Client: A tyrosine sits amid the strands of this site on the CHRD domain of Sog, the Drosophila dorsal-ventral patterning protein. The target sequence is: NMKHYAALLTGRTSYFLKGEEMKSMYTTYNPQNVVATARFLFHKKNLYYSFYTSSRIGRPRAIQFVDDAGVILEEHQLETTLAGTLSVYQNATGKICGVWRRVPRDYKRILRDDRLHVVLLWGNKQQAELALAGKVAKYTA

The starting minibinder is: MKIEKELEDGTLIYFEAIDMFLFLDDGEIILFRDGEIVPITIDELREKLSSLPKDSPVTVIDDDGEEIEPDEIRLRDEDGKELTIRISRN

Here is the predicted structure of the unmutated complex.
Amino acid sequence: NMKHYAALLTGRTSYFLKGEEMKSMYTTYNPQNVVATARFLFHKKNLYYSFYTSSRIGRPRAIQFVDDAGVILEEHQLETTLAGTLSVYQNATGKICGVWRRVPRDYKRILRDDRLHVVLLWGNKQQAELALAGKVAKYTA
Amino acid sequence: MKIEKELEDGTLIYFEAIDMFLFLDDGEIILFRDGEIVPITIDELREKLSSLPKDSPVTVIDDDGEEIEPDEIRLRDEDGKELTIRISRN
Repeated sequence: NMKHYAALLTGRTSYFLKGEEMKSMYTTYNPQNVVATARFLFHKKNLYYSFYTSSRIGRPRAIQFVDDAGVILEEHQLETTLAGTLSVYQNATGKICGVWRRVPRDYKRILRDDRLHVVLLWGNKQQAELALAGKVAKYTA
Repeated sequence: MKIEKELEDGTLIYFEAIDMFLFLDDGEIILFRDGEIVPITIDELREKLSSLPKDSPVTVIDDDGEEIEPDEIRLRDEDGKELTIRISRN
């Protein structure tokens, strides 16, 4: 069963996530001028993903998959991962591709039940950083 | 020296000239292009590669995340069809 999902990632989307821990995790500098889009395919226990964002904001450092309570379920570091697929972020395209392999059954349920969110992070954790977040929802044409 | 290697699951192949990523996973080829993520067959891949300019750059990243420089890429789909792509190096 192939299932397609999408997300629109904005700085305002973080206001929809529950939990004070989620709010404290994200410091965003996004005056509503930057968005990202994400597409997903869930296929044979794997969640394949791509992100498009403006090339003018640089390459994200991390992708986080979180639940409604702000708990990080999975994180992919774009600069250092040896276990995941790396994408070359080019100035002209802003494209990122990757995969979350062997998604645990409990987390598949979170995705299925519209409780999965995705976050793109730029910068470092010691300073204000751009964060874009969005809910991962079933895609319909 | 010629390197002939069957690519492992987790390998990423990027064709820059046509902005196409291929991800090898569990006997399948997953295509990422133009916001589309789908499994493809070798026949479909041949068609997409027919528009690729000669000597176009190809990036291959193995399942450990390390860029490698094979002399050729051998791809196989779930139907058992194969495609060999020879990579020219100057």

Consultant: That is target Tyr48, and binder Phe23, Ile30, Phe32 and Ile37 all rest against it. The structures here are computed, and each swap's effect is inferred from them rather than measured.

Client: The first candidate changes binder Phe23 to Tyr, Asp79 to Asn and Glu82 to Thr. Only Phe23 has steady contacts, with target Tyr48 and Val99.

Consultant: It ranks higher and becomes the incumbent. Tyr23 keeps that packing and adds a hydrogen bond to target Arg101, while the other two stay off the interface. The hydroxyl may help, but its effect isn't isolated.

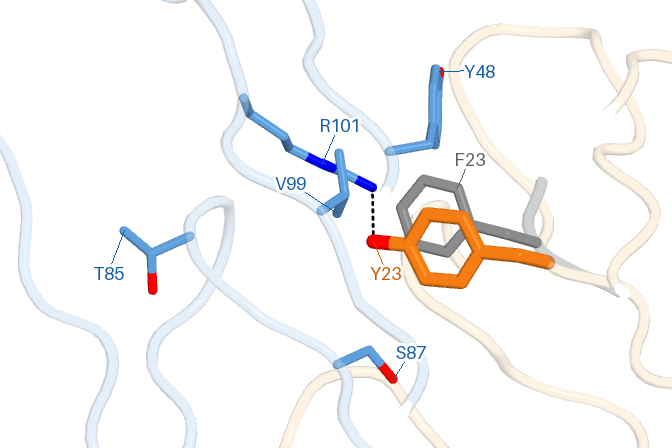
Binder Phe23 to Tyr near target Tyr48, Val99 and Arg101, with the old side chain gray, the new one orange and target residues blue. Only one of the repeated predictions is pictured each time, with dashes for its possible hydrogen bonds; only those that persist from model to model count as bonds in the text.

Client: What about Phe32 to Val, Gly35 to Trp, Ile37 to Tyr and Asp63 to His? Phe32 and Ile37 cover the target's Tyr48 and Tyr49, Gly35's backbone bonds to its Arg39, and Asp63 grazes its Thr81 and Leu86.

Consultant: These swaps are predicted to weaken binding greatly, leaving no reliable pose. Shrinking one packing residue while enlarging its neighbours probably spoils the fit.

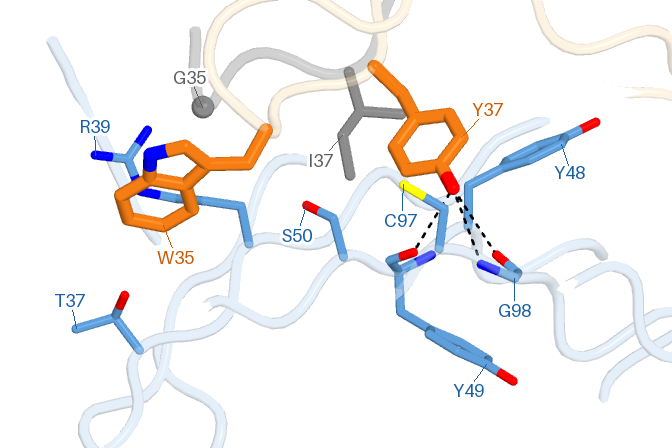
Binder Ile37 to Tyr and Gly35 to Trp, with target Arg39, Tyr48 and Tyr49.

Client: And Tyr23 to Val, Leu24 to Val, Gly35 to Asp and Pro39 to Glu? Besides the Tyr23 and Gly35 contacts, Leu24 brushes target Arg101 and Pro39 leans on target Met2.

Consultant: That candidate ranks far lower. Its placement is uncertain, so I can only suspect that valine covers target Tyr48 poorly, or that glutamate suits the methionine badly.

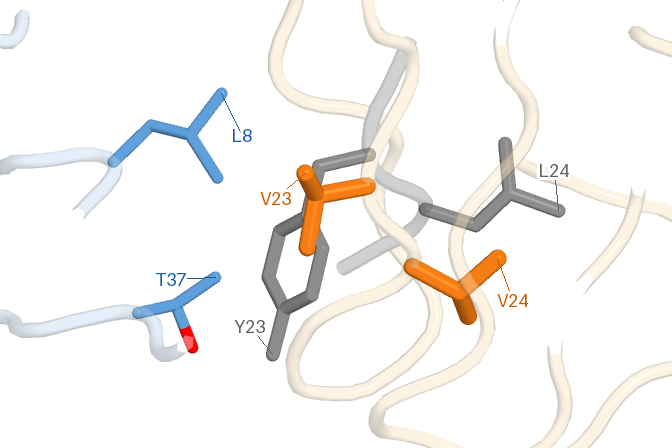
Binder Tyr23 to Val and Leu24 to Val near target Leu8 and Thr37, with the old binder overlaid on the new pose.

Client: Take Asp9 to Gln, Gly10 to Arg, Phe21 to Ser and Glu28 to Asn. The first two skim the target's Arg101, Phe21 meets its Tyr89 and Cys97, and Glu28 bonds to its His43 and Lys44.

Consultant: This is expected to be a weaker binder. Ser21 loses the ring's packing, and Asn28 keeps only a hydrogen bond to Lys44, without the salt bridge. Arg10 bonds to target Gly84 but approaches target Arg101 and Arg102, which probably repel it. Binder Asp25 also loses its hydrogen bonds to target Asn46 and Tyr48.

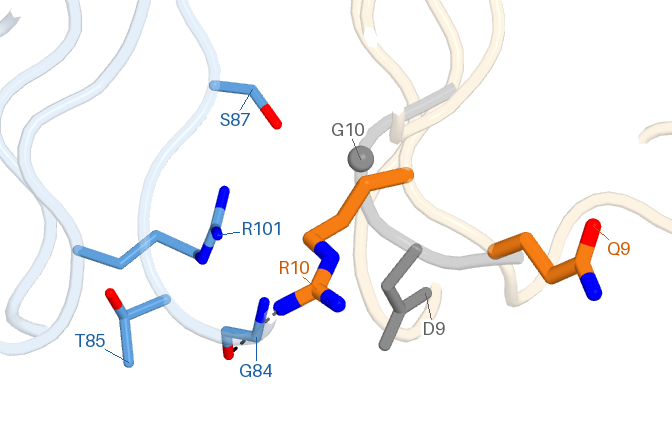
Binder Gly10 to Arg and Asp9 to Gln, with target Gly84 and Arg101.

Client: How about Val38 to Met, Pro39 to Gln and Gly65 to His? Val38 lightly touches the target's His4 and Leu41, Pro39 sits on its Met2, and Gly65 grazes its Thr81.

Consultant: It ranks lower. Gln39 still meets Met2, and His65 settles against the target loop around Gly84. But the pose shifts and binder Asp25 loses its salt bridge to target Arg101, so the loop contact may come at the expense of the original fit.

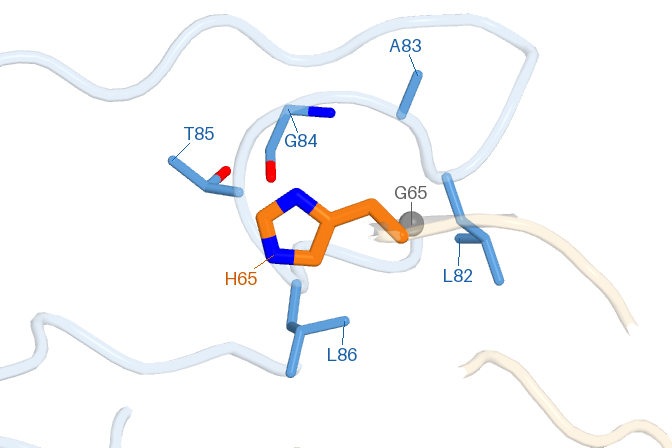
Binder Gly65 to His near target Ala83, Gly84 and Leu86, with the old binder overlaid on the new pose.

Client: Consider Phe21 to Gln, Asp63 to Lys and Arg86 to Pro. Phe21 lies on target Tyr89 and Cys97, Asp63 is at the fringe, and binder Arg86 has no steady partner.

Consultant: Predicted binding is about unchanged, so the incumbent stays. Gln21 lies along target Tyr89, Lys95 and Cys97, suggesting that a ring is unnecessary here. Lys63 and Pro86 make little or no contact.

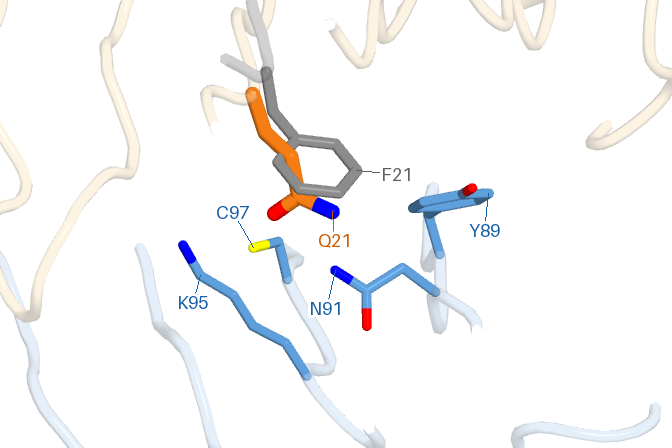
Binder Phe21 to Gln, with target Tyr89, Lys95 and Cys97.

Client: What of Ile30 to Gln, Phe32 to Ser and Pro39 to Tyr? The first two press against target Tyr48, the proline against target Met2.

Consultant: Binding is predicted to weaken sharply. No dependable pose emerges, plausibly because polar side chains replace the hydrophobic cover over Tyr48, though Tyr39 may contribute.

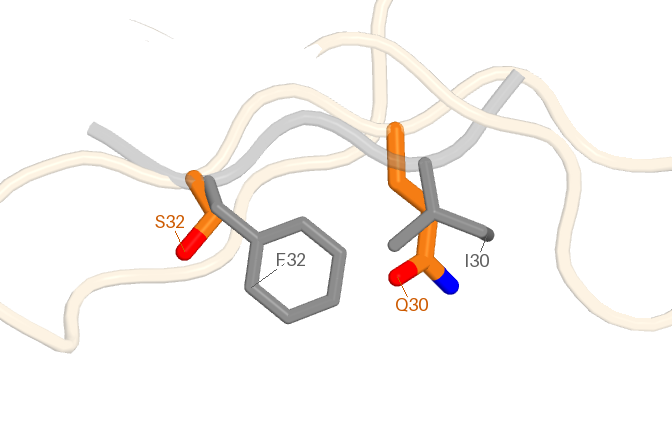
Binder Phe32 to Ser and Ile30 to Gln, with the old binder overlaid on the new pose.

Client: Now Leu12 to Trp, Phe21 to Gln, Gly35 to Asp and Arg86 to Pro. Leu12 and Phe21 share target Tyr89, Gly35 bonds to target Arg39, and Arg86 is off the interface.

Consultant: This is expected to be a stronger binder, and all four swaps carry forward. Trp12 lies over target Cys97 and Gly98, Gln21 just reaches Cys97, and Asp35 forms a salt bridge with Arg39. A broad indole suits the surface a glycine leaves open, making Trp12 a plausible, unproven source of the gain.

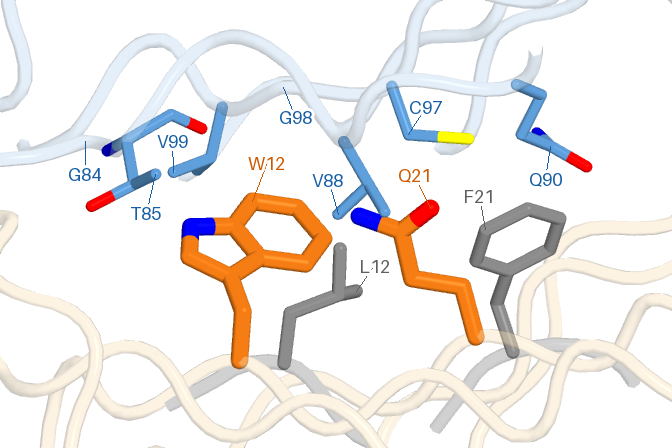
Binder Leu12 to Trp and Phe21 to Gln, with target Cys97, Gly98 and Val99.

Client: What does Asp35 to Gly do alone, given that salt bridge to target Arg39?

Consultant: It is predicted to strengthen binding, giving a new incumbent. Gly35's backbone hydrogen-bonds to target Arg39 and Tyr52, and binder Asp19 gains a salt bridge to target Lys95. Glycine probably lets the loop adopt a shape worth more than Asp35's charge pair, so the previous gain seems to have come despite the aspartate.

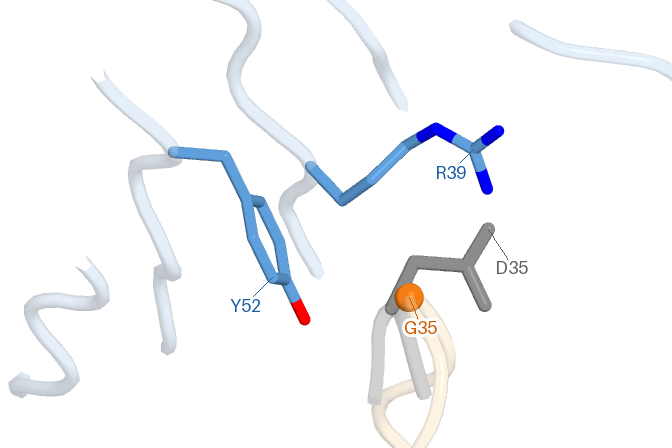
Binder Asp35 to Gly, with target Arg39 and Tyr52.

Client: And Trp12 to Leu, Pro39 to Leu and Asp63 to Val? Trp12 covers target Cys97 and Gly98, Pro39 meets target Met2, and Asp63 now has no lasting contact.

Consultant: The candidate ranks far lower and has no trustworthy pose. Earlier designs dock with Leu12, so losing the indole is unlikely to explain everything. Losing proline's rigidity may matter too.

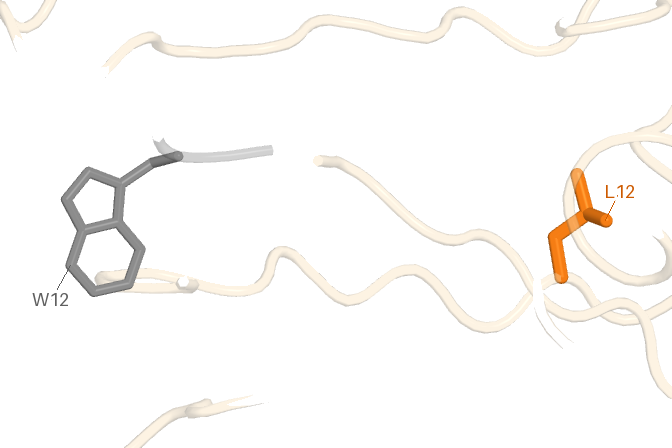
Binder Trp12 to Leu, with the old binder overlaid on the new pose.

Client: Take Glu28 to Lys, Phe32 to Gln, Ile37 to Tyr and Asp64 to Phe. Glu28 pairs with target Lys44, Phe32 and Ile37 touch target Tyr48, and Asp64 has no steady partner.

Consultant: A much weaker binder is expected. The model cannot place it with confidence, but a lysine facing Lys44 and disrupted packing around Tyr48 are both likely liabilities.

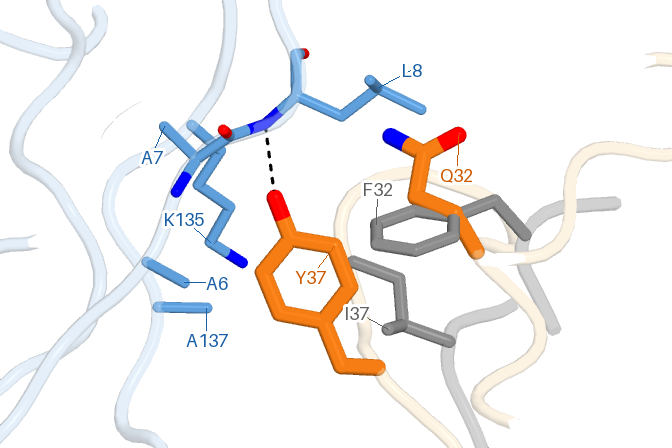
Binder Ile37 to Tyr and Phe32 to Gln near target Ala6, Leu8 and Lys135, with the old binder overlaid on the new pose.

Client: What about Val38 to Thr alone? The valine brushes target His4 and Leu41.

Consultant: That swap is predicted to weaken binding. Thr38 grazes only Leu41, binder Ile37 comes off target Arg39, and binder Gln21 trades target Cys97 for Ser87. Threonine is nearly valine's shape, so its polarity may be what unsettles this strand.

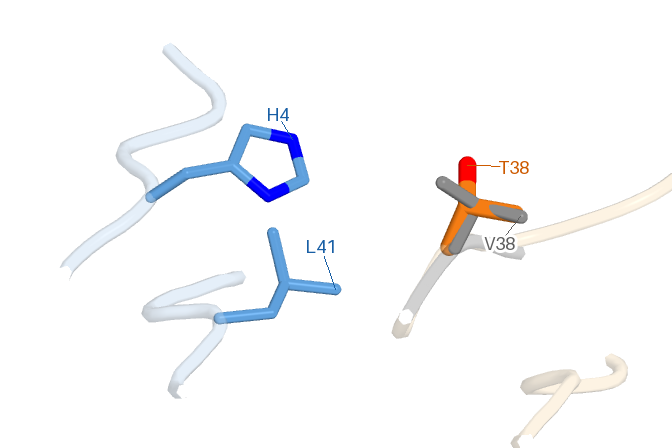
Binder Val38 to Thr, with target His4 and Leu41.

Client: How do Gln21 to Ile, Ile61 to Leu and Gly65 to Asp fare? Gln21 rests on target Cys97, Ile61 has no steady contact, and Gly65 skims target Ala83.

Consultant: They rank about level with the incumbent, which stays. Ile21 and Leu61 reach the target's Leu86, and Asp65 meets its Thr81 and Gly84. Extra contact with that loop apparently adds little.

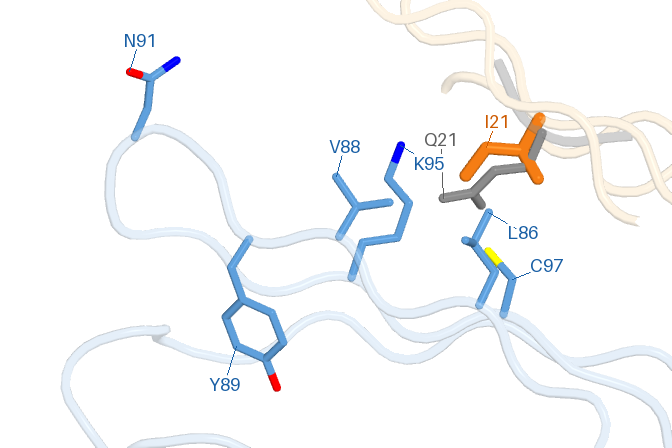
Binder Gln21 to Ile, with target Leu86, Tyr89 and Cys97.

Client: And Tyr23 to Leu? The tyrosine lies against target Tyr48 and Val99 and bonds to target Arg101.

Consultant: Predicted binding holds about steady, and Tyr23 is retained. Leucine keeps the packing without the hydrogen bond, which suggests that hydrophobic cover is the main need and casts doubt on that bond as the reason for the first candidate's gain.

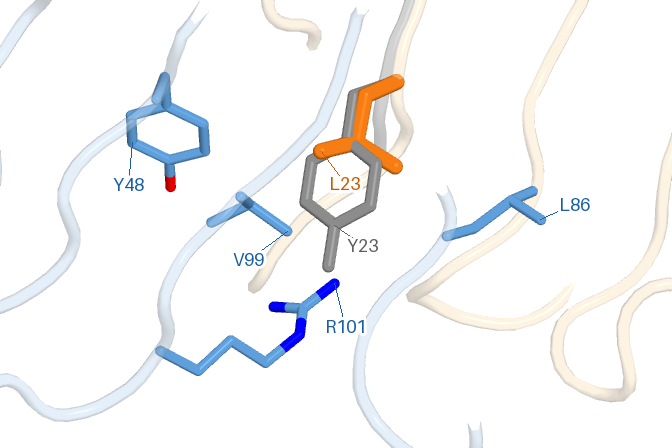
Binder Tyr23 to Leu, with target Tyr48, Val99 and Arg101.

Client: What about Glu4 to Asp, at a binder loop position with no steady target contact?

Consultant: It ranks about the same and isn't kept. Asp4 also stays off the interface, as one might expect from so conservative a swap.

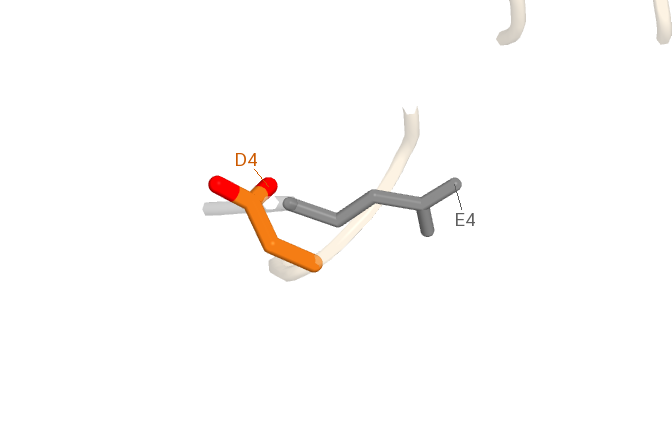
Binder Glu4 to Asp in close-up.

Client: Which design is best overall?

Consultant: The incumbent from the Asp35 to Gly swap, which ranks far higher than the start. It carries Leu12 to Trp, Phe21 to Gln, Phe23 to Tyr, Asp79 to Asn, Glu82 to Thr and Arg86 to Pro, and its interface is confidently predicted. Its sequence is: MKIEKELEDGTWIYFEAIDMQLYLDDGEIILFRDGEIVPITIDELREKLSSLPKDSPVTVIDDDGEEIEPDEIRLRDENGKTLTIPISRN

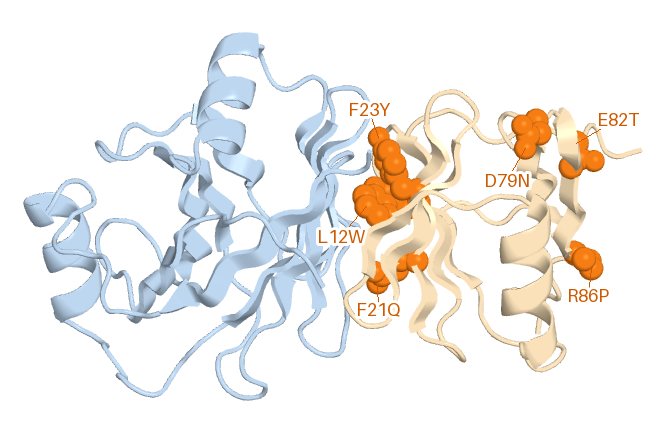
The whole final complex, with the target pale blue, the binder pale orange and side chains that differ from the start as orange spheres.

Client: So what does this target want from a binder?

Consultant: The predictions favor hydrophobic cover over target Tyr48, from binder Ile30, Phe32, Ile37 and a tyrosine or leucine at 23, extended by Trp12 over target Cys97 and Gly98. Around that, they favor acidic binder residues facing the target's basic ones: Asp19 to Lys95, Asp25 to Arg101, and Glu28 and Glu78 to Lys44. In the binder, single swaps support glycine over aspartate at 35 and valine over threonine at 38, while position 21 appears to accept phenylalanine, glutamine or isoleucine.

The predictions disfavor small or polar replacements for Phe32, positive charge near target Lys44 or Arg101, and replacing binder Pro39, though each of those warnings rests on swaps made in groups.